# Side-chain swaps in a nanobody against a bacterial GST N-terminal domain protein

The target was a bacterial glutathione S-transferase N-terminal domain-containing protein.

Target sequence: MRVTDYPPPSSSSAGRSDPTSKAPVARQQVELYVTSWCPYCRKAEDFFRARGIPFKSYDIEKDNEAATRKNQLDKEGGVPFAVINGLTIHGFNPEVYADALRDSENAKIP

Starting nanobody, numbered sequentially along the chain: QVQLVESGGGLVQAGDSLRLACAASGITDSLDYMGWFRQAPGKEREYIARIDTRTGETYYADSVKGRYTISRDNAKNTAYLQMNSLKPEDTANYYCAAAASYVRGGAYSIKTYWGQGTQVTVSS

The predicted pose of the binder on its target:
């Protein structure tokens, strides 16, 4: 549904030698499970938008397949629920989200 | 744990008023919001109204603004939806919902509790 919000590459052309050599956006796999009535879900989405990180956002009240996947992964039952590079993260904490994005070599740890 | 029970639905005619009630029981001290959604046959569930349980601040969807009023009675843990000037397009199952935020490990989450719904049918 959502076409990626991937921002254009940095346009700082003149005077810059290496502004975006390791942009994490290209390697990130982010899925959010949300509801329409969830202010922390909006903050989670805004976190990725502000960083230009593409993500898929599933409204579990409208998408039964997404709700089933979330229930299989999430023992606690709340939102937002994130899967960032394979790491499941319950609730919104921007430091935890940032750590998951930086730790791309460990993204496959279950 | 929160249980929600709706009441007050029924069959009315266009132009009529109807008042829905949603009684919350269980661990209700943690509720941040109570609200109402509706779902007409073949349509997606629509968020229509919310009240902040601490401040009383309200929100309404444009489709019902000016015609519906949400309120609550804190002593009874009950939210009400007063629906005026009803139209046939207001026909739907109306669901009460309540949201509780919580913090675990420094992370903020919402858990939503749902009632079973009450049918409102508005005939022309």

All structures and binding outcomes here were computed, and none was measured.

## CDR2 and the length of CDR3

Trial 1 put R50H and I110P into the starting design, the first reference, and predicted binding was far weaker. Binder R50 had rested against target W37, while binder I110 lay on target C38 and Y40 and formed a backbone hydrogen bond with V79. The variant had no reliable pose. Proline lacks a backbone NH and could have disrupted that pairing, though R50H may have contributed.

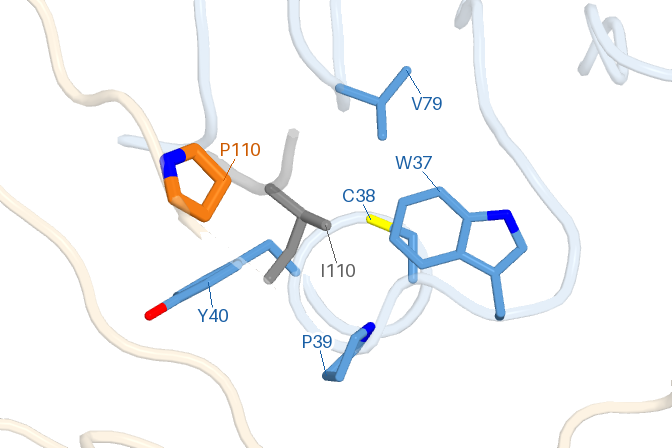
I110P near target W37, C38, P39, Y40 and V79, with the old side chain gray, the new one orange and the target's residues blue. Throughout, dashed lines are the polar contacts of just the one model drawn; some don't hold up in repeat predictions, and the text doesn't count them.

Trial 2 tried V103Y alone, and predicted affinity was lower. Binder V103 had made no consistent contact and the variant could not be placed confidently, so the contacts did not explain the drop.

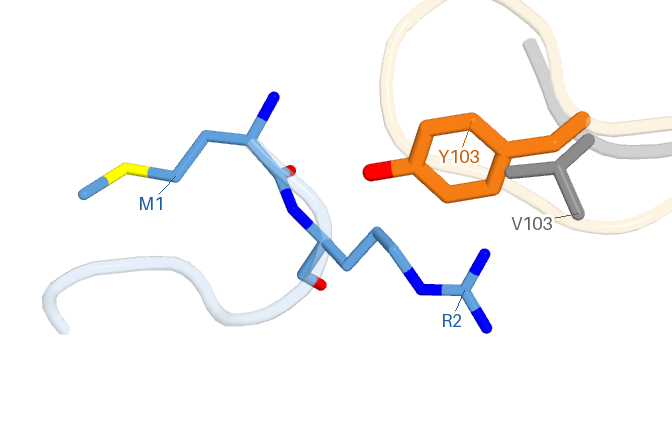
V103Y beside target M1 and R2.

Trial 3 combined Y102E, G106T and S109T, which were computed to be strongly unfavorable. Binder Y102 had grazed target E76 and G78, the G106 backbone had hydrogen-bonded to target N93, and S109 had brushed the region around target V79 and G91. No dependable pose remained. An acid near E76 or a branched residue replacing a flexible glycine could each have been costly.

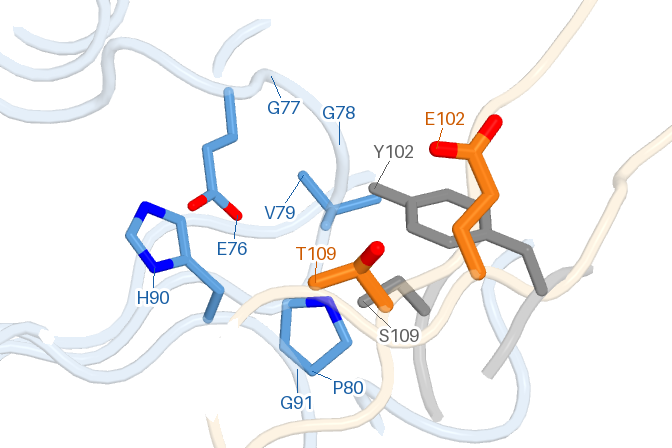
S109T and Y102E with target E76 to P80, H90 and G91.

Trial 4, A107Q with Y108K, gave weaker predicted binding. Binder A107 had sat on target G91, and binder Y108 had packed against target Y40 while pairing backbones with F92. Trading these for flexible polar side chains may have loosened the fit, but the new pose was too uncertain to tell.

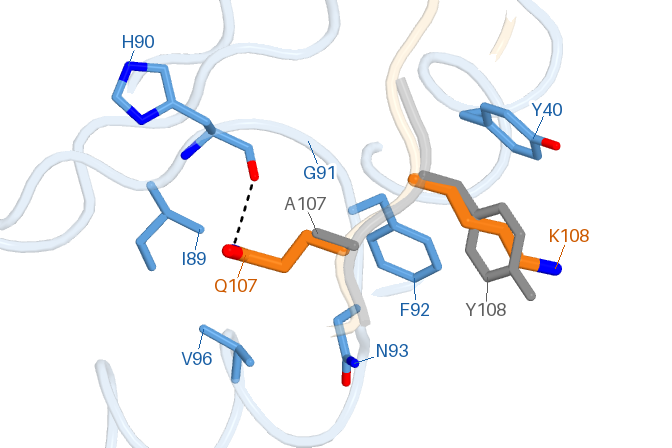
A107Q and Y108K with target Y40, I89 to N93, and V96.

## Around target W37

Trial 5 made the swap R50L, and predicted affinity was essentially unchanged. Leucine kept the arginine's contact with target W37 and also reached target V3. This suggested that nonpolar packing served as well here as a charged side chain. The reference kept R50.

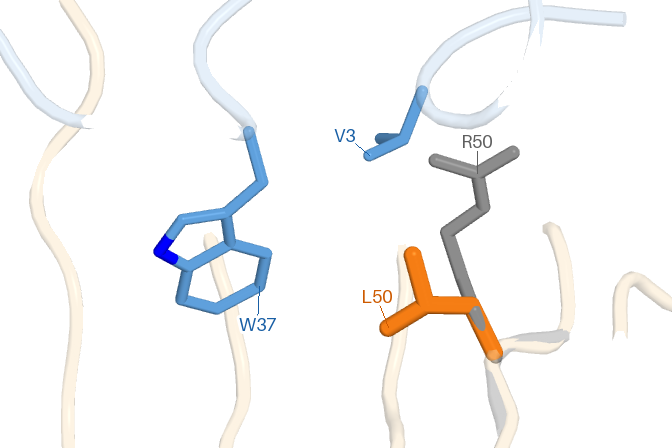
R50L with target V3 and W37, the old binder overlaid on the new pose.

In trial 6, I110M and T112D made predicted binding much stronger, and the pair became the reference. Binder M110 kept the isoleucine's contacts, including the backbone bond to target V79, and added target P39. Binder D112 packed on target W37 as threonine had, but also hydrogen-bonded to it, despite lying near the like charge of target E61. A pliable methionine and an acceptor for the indole NH both made chemical sense, but neither was tested alone.

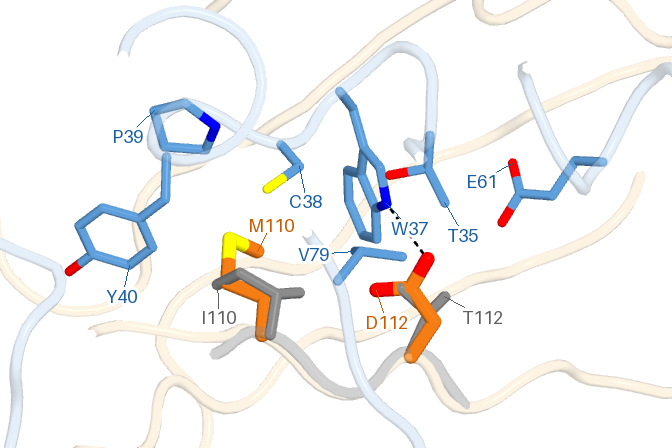
I110M and T112D with target T35, W37 to Y40, E61 and V79, the old binder overlaid on the new pose.

Trial 7 paired R54P with K111L, and predicted affinity was probably lower. Binder position 54 had no lasting contact before or after, and L111 lost the lysine's faint touch on target G78. The pose moved. New contacts formed with target Y40, F92 and N93, but binder F37 and Y47 left target W37, and binder Y33 left P39. Those losses may have outweighed the gains.

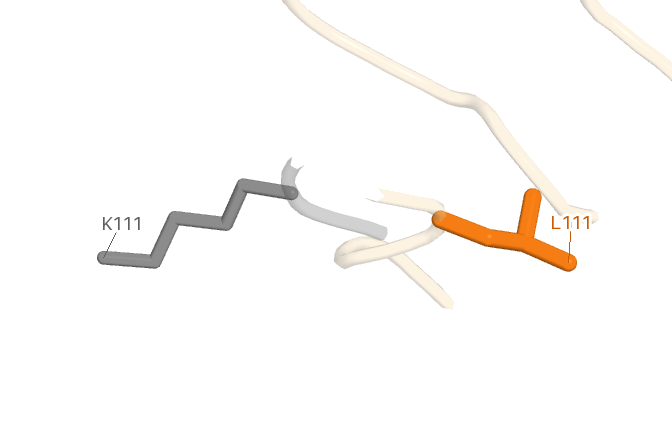
K111L, the old binder overlaid on the new pose, with no target residue near enough to draw.

## The helix at target P39 and Y40

Trial 8 introduced S101F, which was computed to be highly favorable and joined the reference. The binder's serine had touched only target Y40, whereas phenylalanine covered both P39 and Y40. Aromatic rings pack well against proline and tyrosine, which likely explained the gain. Binder M110 moved from those two residues to target W37 and V79, binder Y47 gained target S36, and binder R104 stopped packing on target E76.

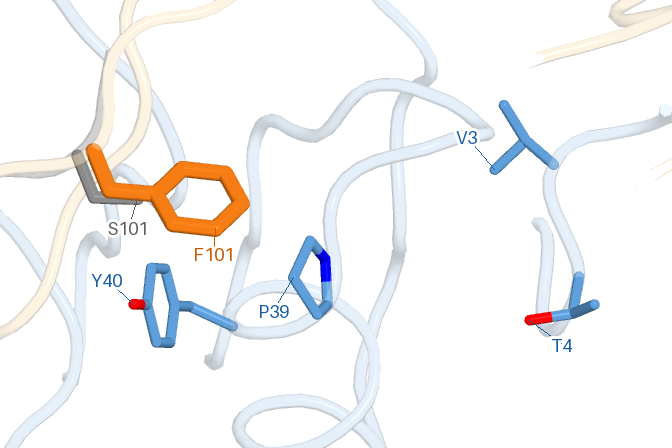
S101F with target V3, T4, P39 and Y40.

With Y33L, Y108F and K111D in trial 9, predicted binding was far weaker. Binder Y33 had spanned target W37 and P39, Y108 had engaged target Y40 and F92, and K111 had skimmed target G78. The variant found no convincing pose. A lost ring, a lost hydroxyl and a reversed charge were all possible causes.

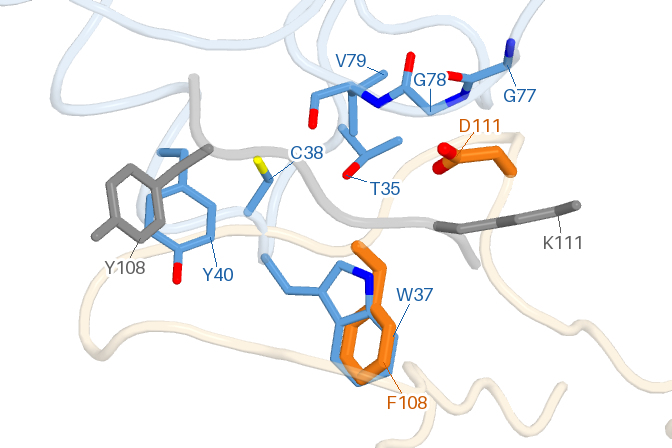
Y108F and K111D laid onto the earlier pose, with target T35, W37, C38, Y40 and G77 to V79.

Trial 10 brought in G35V, G106A and Y108R, and predicted affinity was much lower. Binder V35 pressed on target W37, which glycine had only grazed, and A106 lost the backbone bond to target N93. Binder R108 kept the tyrosine's contacts with target Y40 and F92. The pose shifted, separating binder Y33, E44 and Y47 from target W37, K62 and S36, respectively. Filling the space left by either glycine may have displaced the nanobody.

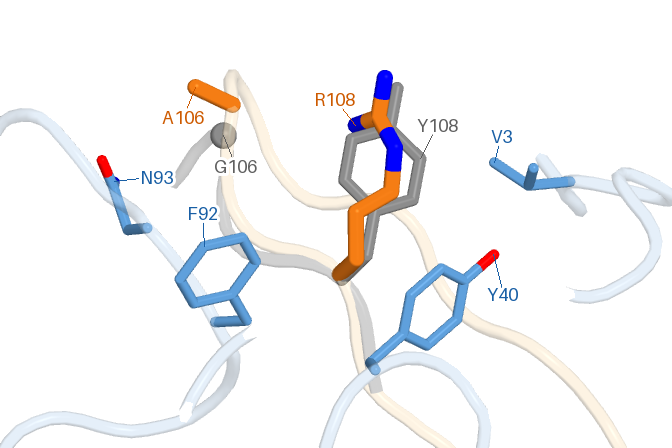
Y108R and G106A with target V3, Y40, F92 and N93, the old binder overlaid on the new pose.

Trial 11 tested R54G and F101S, a strongly unfavorable pair by computation. Binder position 54 still made no steady contact. Binder S101 hydrogen-bonded to target Y40 but gave up P39, and binder M110 moved back onto P39 and Y40. This largely mirrored trial 8, suggesting that a hydrogen bond could not replace the ring's packing.

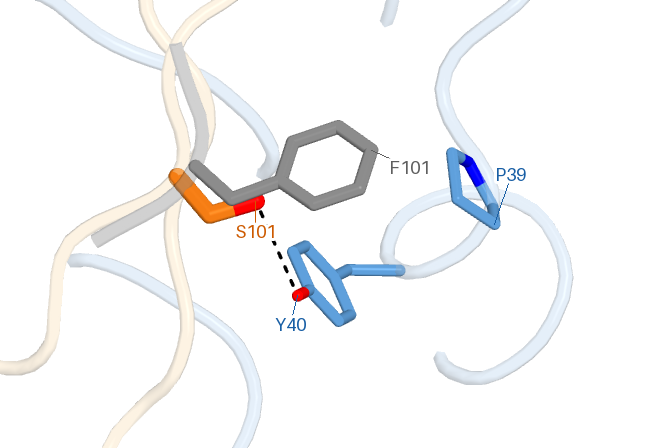
F101S with target P39 and Y40.

## CDR3 by the target's N-terminus, W37 and G91

Trial 12 combined A99G, V103Y and S109L. Predicted binding was stronger, and all three entered the reference. Binder G99 eased away from target W37, Y103 lightly touched target M1 and V3 where valine had made no steady contact, and L109 turned the serine's glancing contacts into packing on target G91. Binder Y108 also reached target Y6 and K111 hydrogen-bonded to the target E76 backbone, while M110 stopped packing on V79. V103Y had been unfavorable alone in trial 2, so either its effect depended on its neighbors or the other swaps outweighed it.

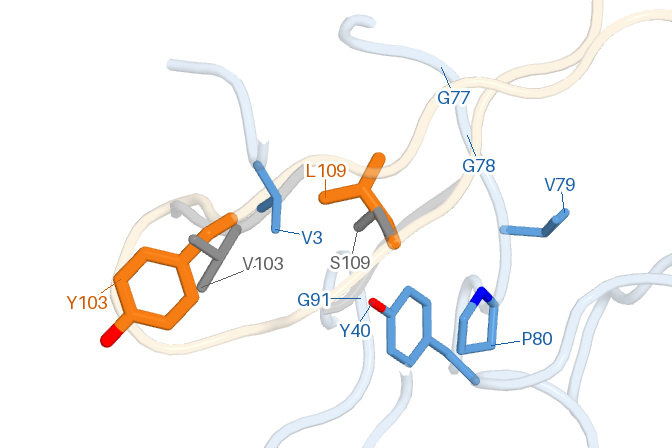
S109L and V103Y with target V3, Y40, G77 to P80, and G91, the old binder overlaid on the new pose.

In trial 13, Y103K and G105P left predicted affinity far lower. Binder position 103 lost its light contact with target M1 and V3, position 105 lost its own with target N93, and binder Y108 came off target Y6. These losses looked small for such a drop, so proline may also have distorted the loop.

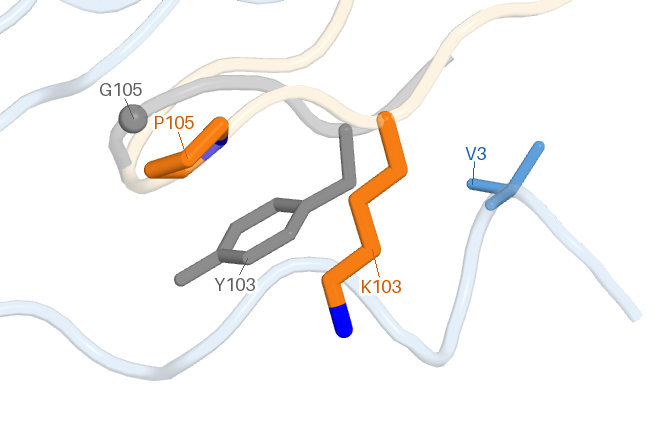
Y103K and G105P with target V3.

Trial 14 swapped in Y102W, and predicted binding stayed about level. The larger ring added target M1 to the tyrosine's contact with R2. Binder R54 gained a hydrogen bond to the target T4 backbone, while binder K111 lost its bond to E76, perhaps an even trade. The reference kept Y102.

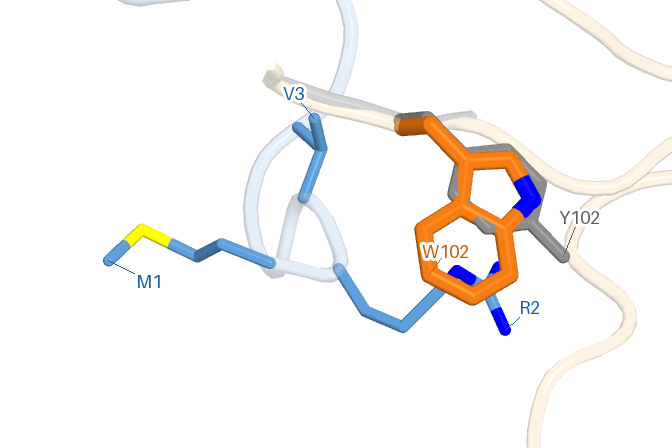
Y102W with target M1, R2 and V3.

Trial 15, the single swap G99R, was computed to be very unfavorable. Where the binder's glycine had hardly touched target W37, arginine packed on it and hydrogen-bonded to its backbone. But the pose shifted: binder F37 left target W37, binder E44 left K62, and binder R45 lost its salt bridge with E61. Binder D112 also came close to the like-charged E61. The site apparently lacked room for a long side chain.

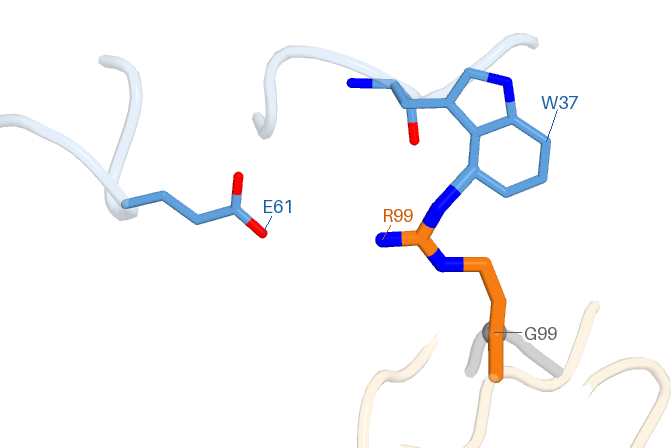
G99R with target W37 and E61.

Trial 16 tried A107V, which made little difference to predicted affinity. Valine added target F92 and V96 to the alanine's contact with G91, but the extra packing brought no clear benefit, and the reference kept A107.

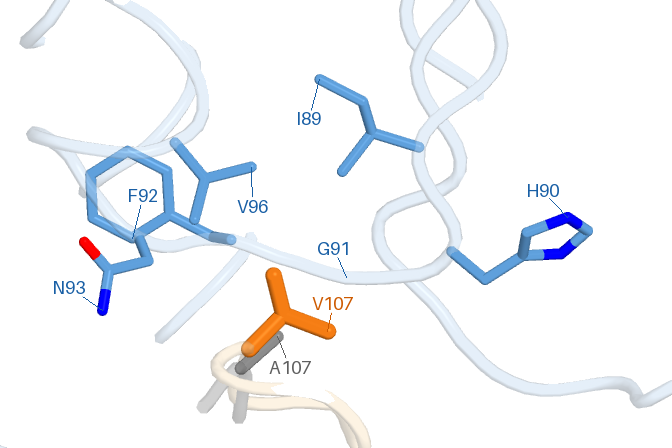
A107V with target I89 to N93 and V96.

## The whole interface

The best design came from trial 12 and carried A99G, S101F, V103Y, S109L, I110M and T112D. Its predicted binding was far stronger than that of the starting nanobody, with a confidently modelled interface.

Final sequence: QVQLVESGGGLVQAGDSLRLACAASGITDSLDYMGWFRQAPGKEREYIARIDTRTGETYYADSVKGRYTISRDNAKNTAYLQMNSLKPEDTANYYCAAGAFYYRGGAYLMKDYWGQGTQVTVSS

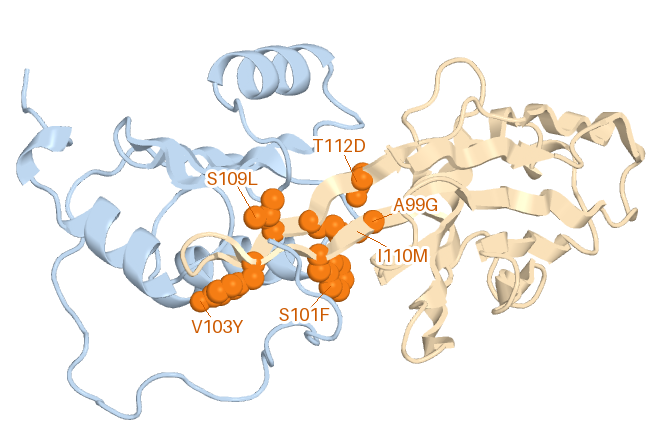
The final complex, with the target pale blue, the binder pale orange and the side chains that differ from the start as orange spheres.

The predictions favored enclosing target W37 with binder Y33, F37, Y47, R50, A97 and M110, with D112 supplying a hydrogen bond. They also favored an aromatic ring at binder 101 over target P39 and Y40, the clearest gain from one swap. In the best model, binder G106, Y108 and M110 made backbone hydrogen bonds to target N93, F92 and V79, and L109 rested on G91. Binder R45 and R104 formed salt bridges with target E61 and E76.

Leucine at binder 50, tryptophan at 102 and valine at 107 were tolerated without predicted gain. The models argued against a long side chain at 99 and a return to serine at 101. On less direct evidence from combined swaps, they also disfavored proline at 105 or 110 and replacing G35, G106, Y108 or K111. Added contacts did not raise predicted affinity when they came at the expense of the packing around target W37.